Student: The target is phosphohistidine phosphatase from Lishizhenia, possibly just one domain: MKLFLLRHAKTQKPGKNQDDFDRDLMEKGIKQCALLSDYFSSKNYNIPTVHCSTAQRTQHTYARIKNSLSSHQLHLHNELYLPSRTEMLKFVWEQKGGDDMMIIGHNNGISDLAMYFLDEPLMLSTGGLVVLEFPFESWAECSKATALCFDLYLPQVV

The starting design is a 92-residue minibinder: QRRRERFRRARRRVLALRDDVRDLVEERFSDPERQEEVRRALREVLFRFSDRLSERRLRRILRRALDGARDSSDPREVAERVAEGFRRALRQ

A model of the two together, with the target as the first chain:
């Protein structure tokens, strides 16, 4: 059972009058998405479900990588917009079954969630992906310090 | 490679003890939220020690450490009693 935690790609800095929700990807972020697409195309992951924050930057990250993913269902969640670790844990525990899933979200909550499950320091950079493997058969069972880091991919834009 | 093999052993032990954890917690806690908190705390401790002790020893120490636990018991304190029982068994 694998959890794919993806931090959205690099965005523009917020303008004085720009809502944080509406910030979009910058050129570096677009290149990070291209690298992520190559990464997923080189793997044989089966990820039947993608949970994405409703923020523009997370949705545009998804849109740029979606064709590199296996057949899946996308779900948009307001509750994944800038959540705390506690809110992210509750989200994970509420998911039914044990099919592999991806969460596309934001720091620091997404990195704090990874650190909770790994019990190791980890801070995802923009476009960063960690793949967590659990010994359980349901998401409700996922517990502190019970994940293996299956893979860590941090896109490096030159 | 050693991390993946230890993980696989831990997975087998955690799955083998799943019903014991469920039954022990349901016998002692009635609040569903408290049950989930205790189960998660126990899974953390079991995963940490699962490849160092036999299933029989893990099960016995679990039962002993949860004796007298109830809804008013702090899940972290319950888990620490289990961890201390496992550490004592490893010293023998």
């Amino acid at each position: 059972m694998k959890l794919f935690l993806l931090r959205h790609a690099k965005t523009q800095k917020p303008g004085k009058n720009q809502d944080d929700f509406d910030r979009d990807l910058m050129e570096k972020g677009i290149k990070q998405c291209a690298l992520l697409s190559d990464y997923f195309s080189s793997k044989n992951y089966n990820i039947p479900t993608v949970h994405c924050s409703t923020a523009q930057r997370t949705q545009h990250t998804y849109a740029r990588i979606k064709n590199s993913l296996s057949s899946h269902q996308l779900h948009l969640h307001n509750e994944l917009y800038l959540p705390s670790r506690t809110e992210m844990l509750k989200f994970v525990w509420e998911q039914k079954g044990g099919d592999d899933m991806m969460i596309i979200g934001h720091n620091n909550g997404i990195s704090d969630l990874a650190m909770y499950f790994l019990d190791e320091p980890l801070m995802l950079s923009t476009g960063g992906l960690v793949v967590l493997e659990f010994p359980f058969e349901s998401w409700a069972e996922c517990s502190k310090a019970t994940a293996l880091c299956f893979d860590l991919y941090l896109p490096q834009v030159v | 490679q050693r991390r993946r093999e230890r993980f696989r052993r831990a997975r087998r032990r955690v799955l083998a003890l799943r019903d014991d954890v469920r039954d022990l917690v349901e016998e002692r806690f009635s609040d569903p939220e408290r049950q989930e908190e205790v189960r998660r705390a126990l899974r953390e401790v079991l995963f940490r020690f699962s490849d160092r002790l036999s299933e029989r020893r893990l099960r016995r120490i679990l039962r002993r450490a949860l004796d007298g636990a109830r809804d008013s018991s702090d899940p972290r304190e319950v888990a620490e009693r289990v961890a201390e029982g496992f550490r004592r068994a490893l010293r023998q």

Where do they meet?

Tutor: Two binder helices lie against target loops around P135, F136, E141 and K144, and neighboring strand residues such as L148. The site mixes hydrophobic surface with acidic side chains. Every structure and binding effect here is computed, not measured.

Student: Binder L15, in helix 1, touches target E137, and E44, in helix 2, touches target K144. Tell me if L15→M with E44→D compromises binding.

Tutor: Yes, predicted binding is severely compromised, so the starting design remains the current lead. No reliable bound arrangement emerges. The shorter aspartate may reach K144 poorly, but either mutation could be responsible.

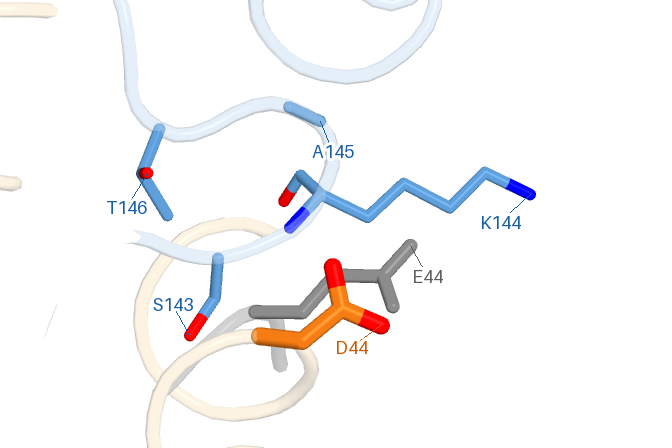
E44→D beside target K144 and T146, with the old side chain gray, the new one orange and target residues blue. Only one of the repeated predictions is pictured each time, with dashes for its possible hydrogen bonds; the description keeps to bonds found in a majority of the models.

Student: Is E44→T alone, at that same contact with target K144, bad news for binding?

Tutor: No, good news: predicted binding rises, and this variant becomes the current lead. T44 hydrogen-bonds to the backbone of K144. A short side chain with a hydroxyl probably suits this close approach to the loop.

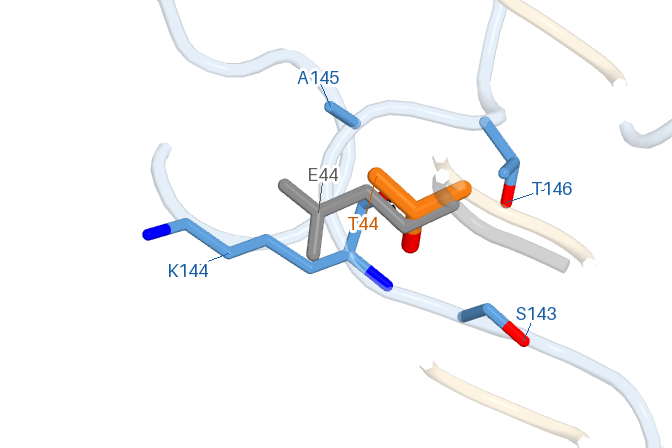
E44→T beside target S143, K144 and T146.

Student: Binder E36, in helix 2, only grazes target A140. Is E36→L harmful or helpful?

Tutor: Very harmful, the prediction suggests, so E36 stays. L36 finds no lasting contact with the target, and the contacts don't explain so large a drop.

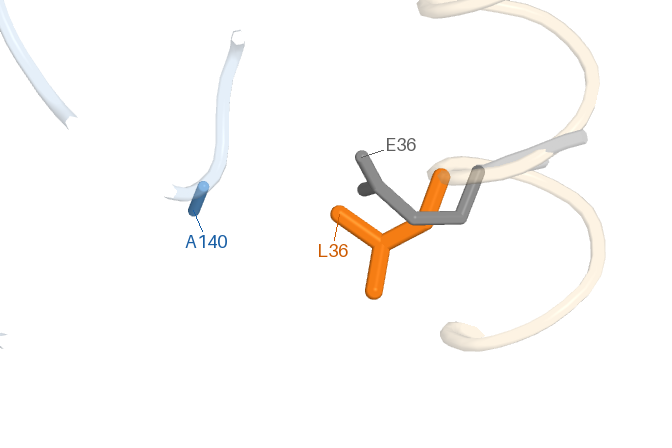
E36→L near target A140.

Student: Binder V14, in helix 1, rests on target F136, and R43, in helix 2, on target F136 and E141. Is binding lost with V14→Y and R43→Y?

Tutor: No, the model shows a gain, and both join the current lead. Y14 lies against target P135, F136 and E141, hydrogen-bonding to E141 and the E137 backbone, while Y43 touches F136. Binder R4 also reaches target L148, and binder R11 and R40 gain hydrogen bonds to the target backbone. The rings plausibly cover the loop better, though neither earns the credit alone.

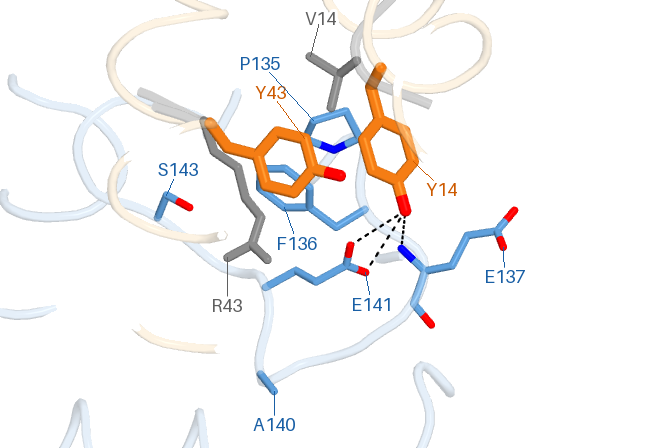
V14→Y and R43→Y around target P135, F136, E137 and E141.

Student: Tell me if Y43→N, replacing that ring against target F136, compromises binding.

Tutor: No, computed binding is about the same, and the current lead keeps Y43. N43 still touches F136 and hydrogen-bonds to the target's E141 backbone, perhaps offsetting a lost contact between binder F47 and F136.

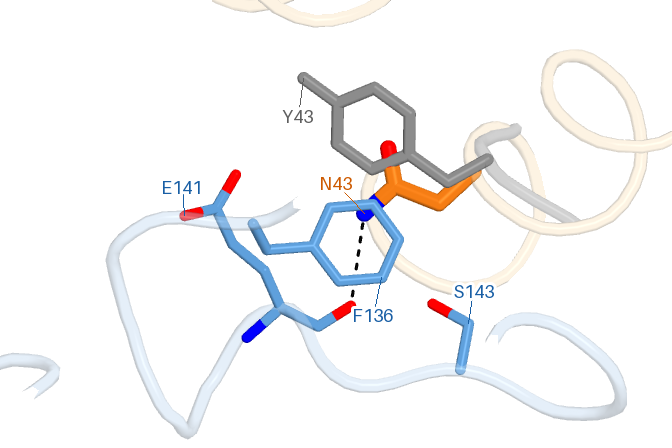
Y43→N beside target F136, E141 and S143.

Student: Binder Y14 holds the target loop from P135 to E141, while L15 now just brushes target E137. Are Y14→H and L15→P bad news?

Tutor: Yes, predicted binding suffers badly, and both are dropped. The model cannot place this variant with confidence. Proline may distort helix 1, and histidine may miss tyrosine's hydrogen bonds.

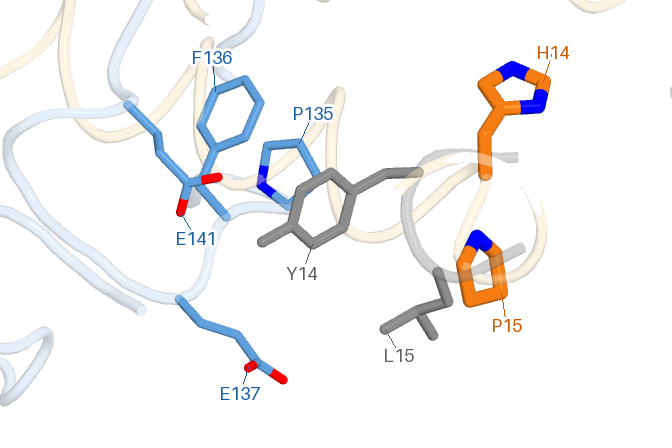
Y14→H and L15→P, laid onto the earlier design's pose, near target P135, F136, E137 and E141.

Student: Binder R4 touches target L148. Binder R40, in helix 2, contacts target W93, A140 and E141, with hydrogen bonds to the A140 backbone and, through its own backbone, to S143. Is R4→K with R40→I harmful or helpful?

Tutor: Strongly harmful, by prediction, so neither is kept. No convincing complex forms. I suspect the loss of R40, since short, branched isoleucine lacks its reach and polar tip, but the pair doesn't isolate that.

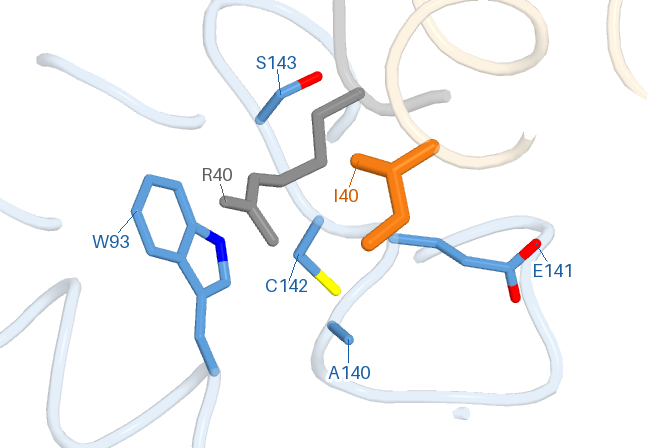
R40→I near target W93, A140, E141 and S143.

Student: Binder R28, in helix 1, has no stable target contact, and E36 now rests against target A140. Is binding lost with R28→K and E36→L?

Tutor: No, predicted binding improves, and this becomes the current lead. L36 sits on A140, while K28 makes no lasting contact. Binder Y43 gains contact with target E141, and binder R40 stops packing against A140. E36→L hurt earlier, so context apparently matters: the tyrosines may position it differently, or K28 may contribute.

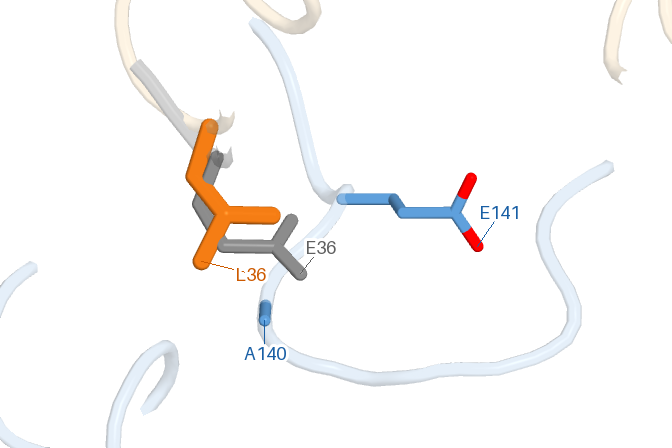
E36→L beside target A140 and E141.

Student: In helix 1, binder F7 lies against target E133, F134, P135 and L148, while R12 has no steady partner. Tell me if F7→W with R12→E compromises binding.

Tutor: No, modelled binding holds about level, and the current lead stands. W7 keeps those contacts, adds target A147 and hydrogen-bonds to the T146 backbone. However, binder Y14 loses its hydrogen bond to target E141, and Y43 its contact there.

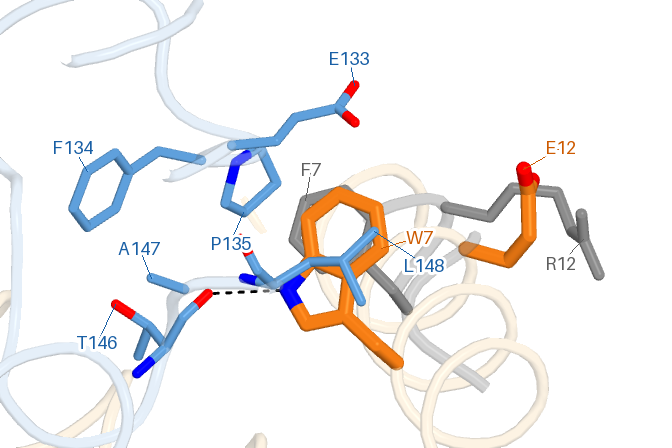
F7→W and R12→E, with target F134, P135, T146 and L148.

Student: Is F7→W alone, on that same patch, bad news?

Tutor: No, the prediction is neutral, and F7 stays. The same contacts come and go, so the larger ring seems to trade one grip for another. R12→E apparently matters little.

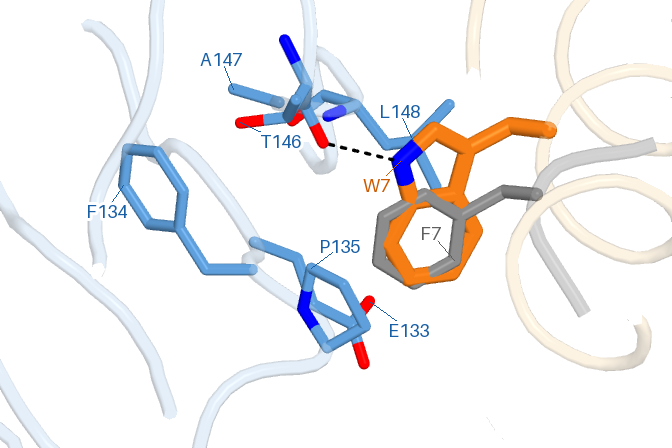
F7→W beside target F134, P135, T146 and L148.

Student: Binder R40 still touches target W93 and E141 and bonds to A140 and S143. Is R40→M harmful or helpful?

Tutor: Very harmful, according to the model, so R40 stays. No trustworthy pose remains. Methionine is long and flexible but lacks arginine's charge and side-chain hydrogen-bond donors, which probably matter beside the A140 backbone and acidic E141.

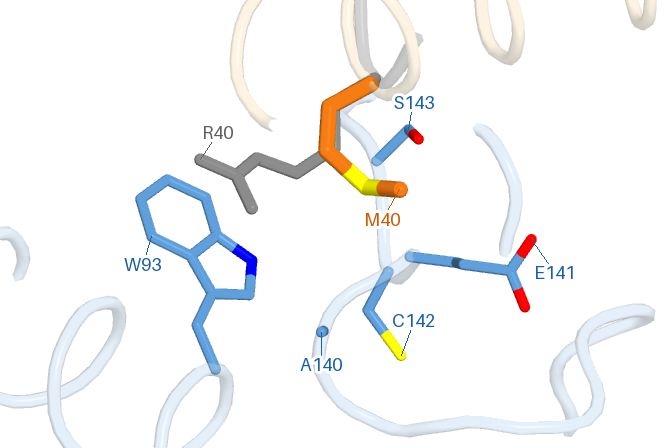
R40→M, laid onto the earlier design's pose, near target W93, A140 and E141.

Student: Binder Y14 covers target P135 and F136 and hydrogen-bonds to E141. Is binding lost with Y14→F?

Tutor: Yes, predicted binding declines, and Y14 stays. F14 preserves the packing but cannot make the hydrogen bond. The hydroxyl seems valuable, as a new salt bridge from binder R11 to target E133 doesn't make up for it.

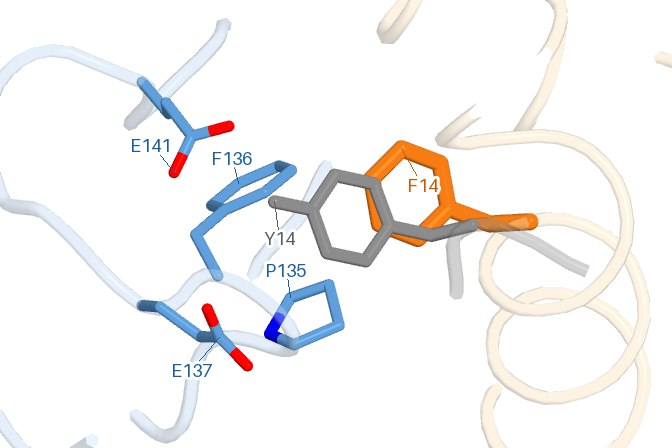
Y14→F beside target P135, F136 and E141.

Student: Binder R11, in helix 1, leans on target P135. Tell me if R11→Y compromises binding.

Tutor: Yes, computed binding weakens, so R11 remains. Y11 still touches P135, but target E141 loses its salt bridge with binder R39 and its contact with binder Y43. Removing a positive charge near this acidic surface may also cost something.

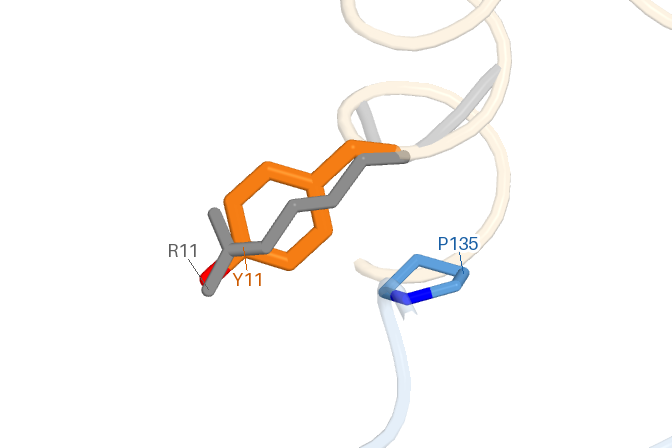
R11→Y beside target P135.

Student: Binder F7 spans the patch around target P135, and R18, also in helix 1, forms a salt bridge with target E137. Are F7→A and R18→G bad news?

Tutor: Yes, predicted binding suffers greatly, and neither carries forward. A7 touches only target L148, G18 loses the bridge, and binder R48 comes near the like-charged target K144. Lost packing, poorer charge pairing and a floppier helix could all contribute.

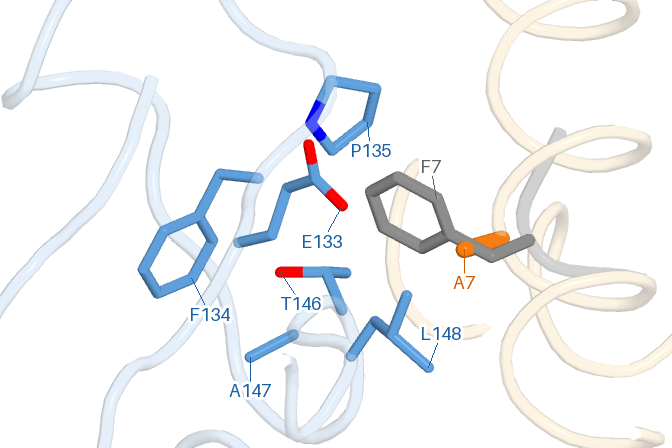
F7→A near target E133, F134, P135 and L148.

Student: Binder R11 meets target P135, and Y43 meets target F136 and E141. Is R11→D with Y43→F harmful or helpful?

Tutor: Severely harmful in the prediction, so both are discarded. D11 still touches P135, while F43 keeps only F136. Aspartate may be repelled by the acidic site, though its effect isn't separated from the missing hydroxyl's.

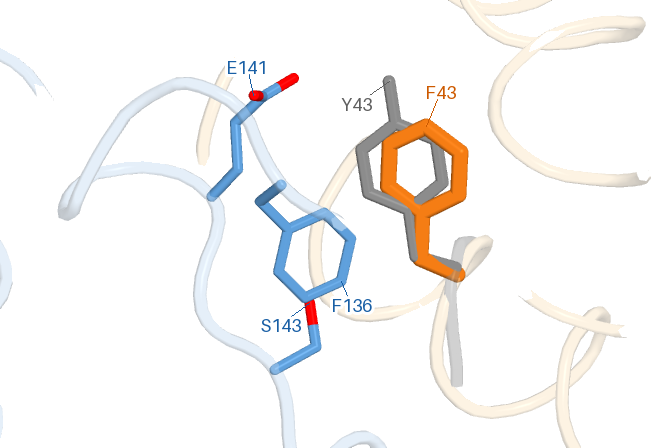
Y43→F beside target F136, E141 and S143.

Student: Is binding lost with R11→K, at that same contact with target P135?

Tutor: No, it's predicted to be preserved, and the current lead is unchanged. K11 touches P135, and binder F7 picks up target A147. Since tyrosine and aspartate also touch P135, positive charge is probably what sets lysine and arginine apart.

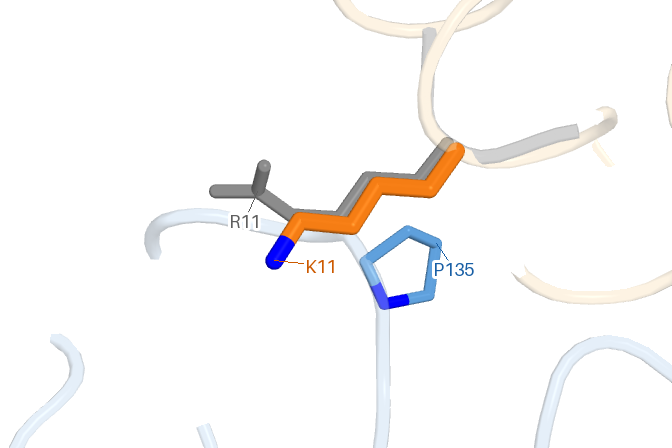
R11→K beside target P135.

Student: Binder A69 sits in a loop with no lasting target contact. Is A69→V bad news?

Tutor: No, expected binding is about the same, and A69 stays. V69 doesn't engage the target either, which likely explains it.

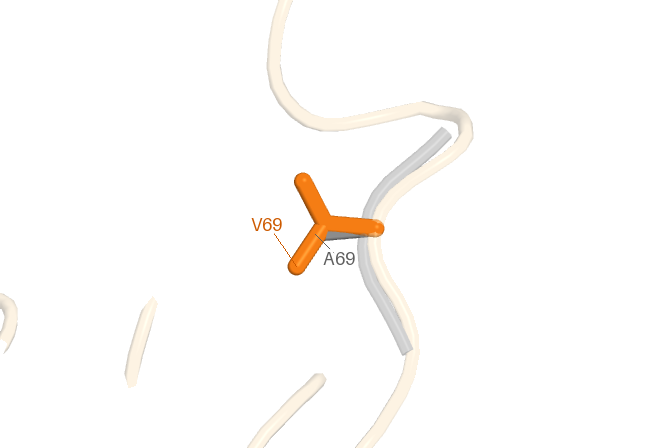
A69→V, with no target residue close enough to be drawn.

Student: Which design comes out best overall?

Tutor: The current lead, carrying V14→Y, R28→K, E36→L, R43→Y and E44→T. It has a confidently modelled interface and is predicted to bind far better than the start: QRRRERFRRARRRYLALRDDVRDLVEEKFSDPERQLEVRRALYTVLFRFSDRLSERRLRRILRRALDGARDSSDPREVAERVAEGFRRALRQ

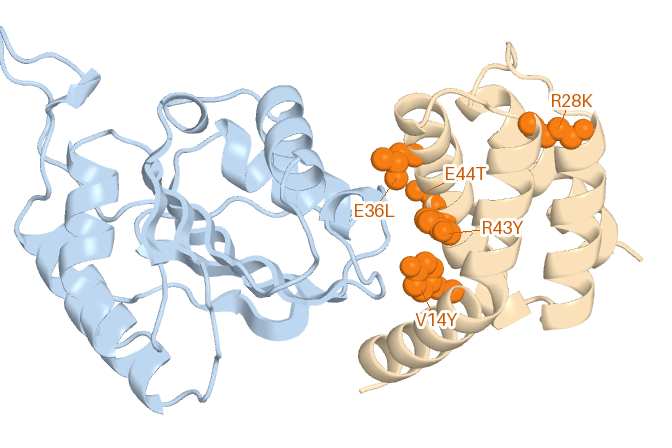
The final complex, with the target pale blue, the binder pale orange and side chains that differ from the start as orange spheres.

Student: What does this target want from a binder?

Tutor: On binder helix 1, the predictions favor an aromatic ring at position 7 over target P135 and L148, arginine or lysine at 11, and tyrosine at 14, whose hydroxyl reaches target E141. Binder R3 and R18 pair with target E120 and E137, though neither is tested alone.

On helix 2, they favor arginine at 40, against target W93 and E141, and threonine at 44, bonding to the target's K144 backbone. Position 43 accepts tyrosine or asparagine, and binder F47 covers target P135 and T146. Leucine at 36 is favored only in the company of the tyrosines and K28.

They argue against a hydrophobic replacement for binder R40, or losing the hydroxyl at 14 or the charge at 11. On evidence from paired mutations only, they also discourage shrinking F7 and putting proline or glycine into helix 1.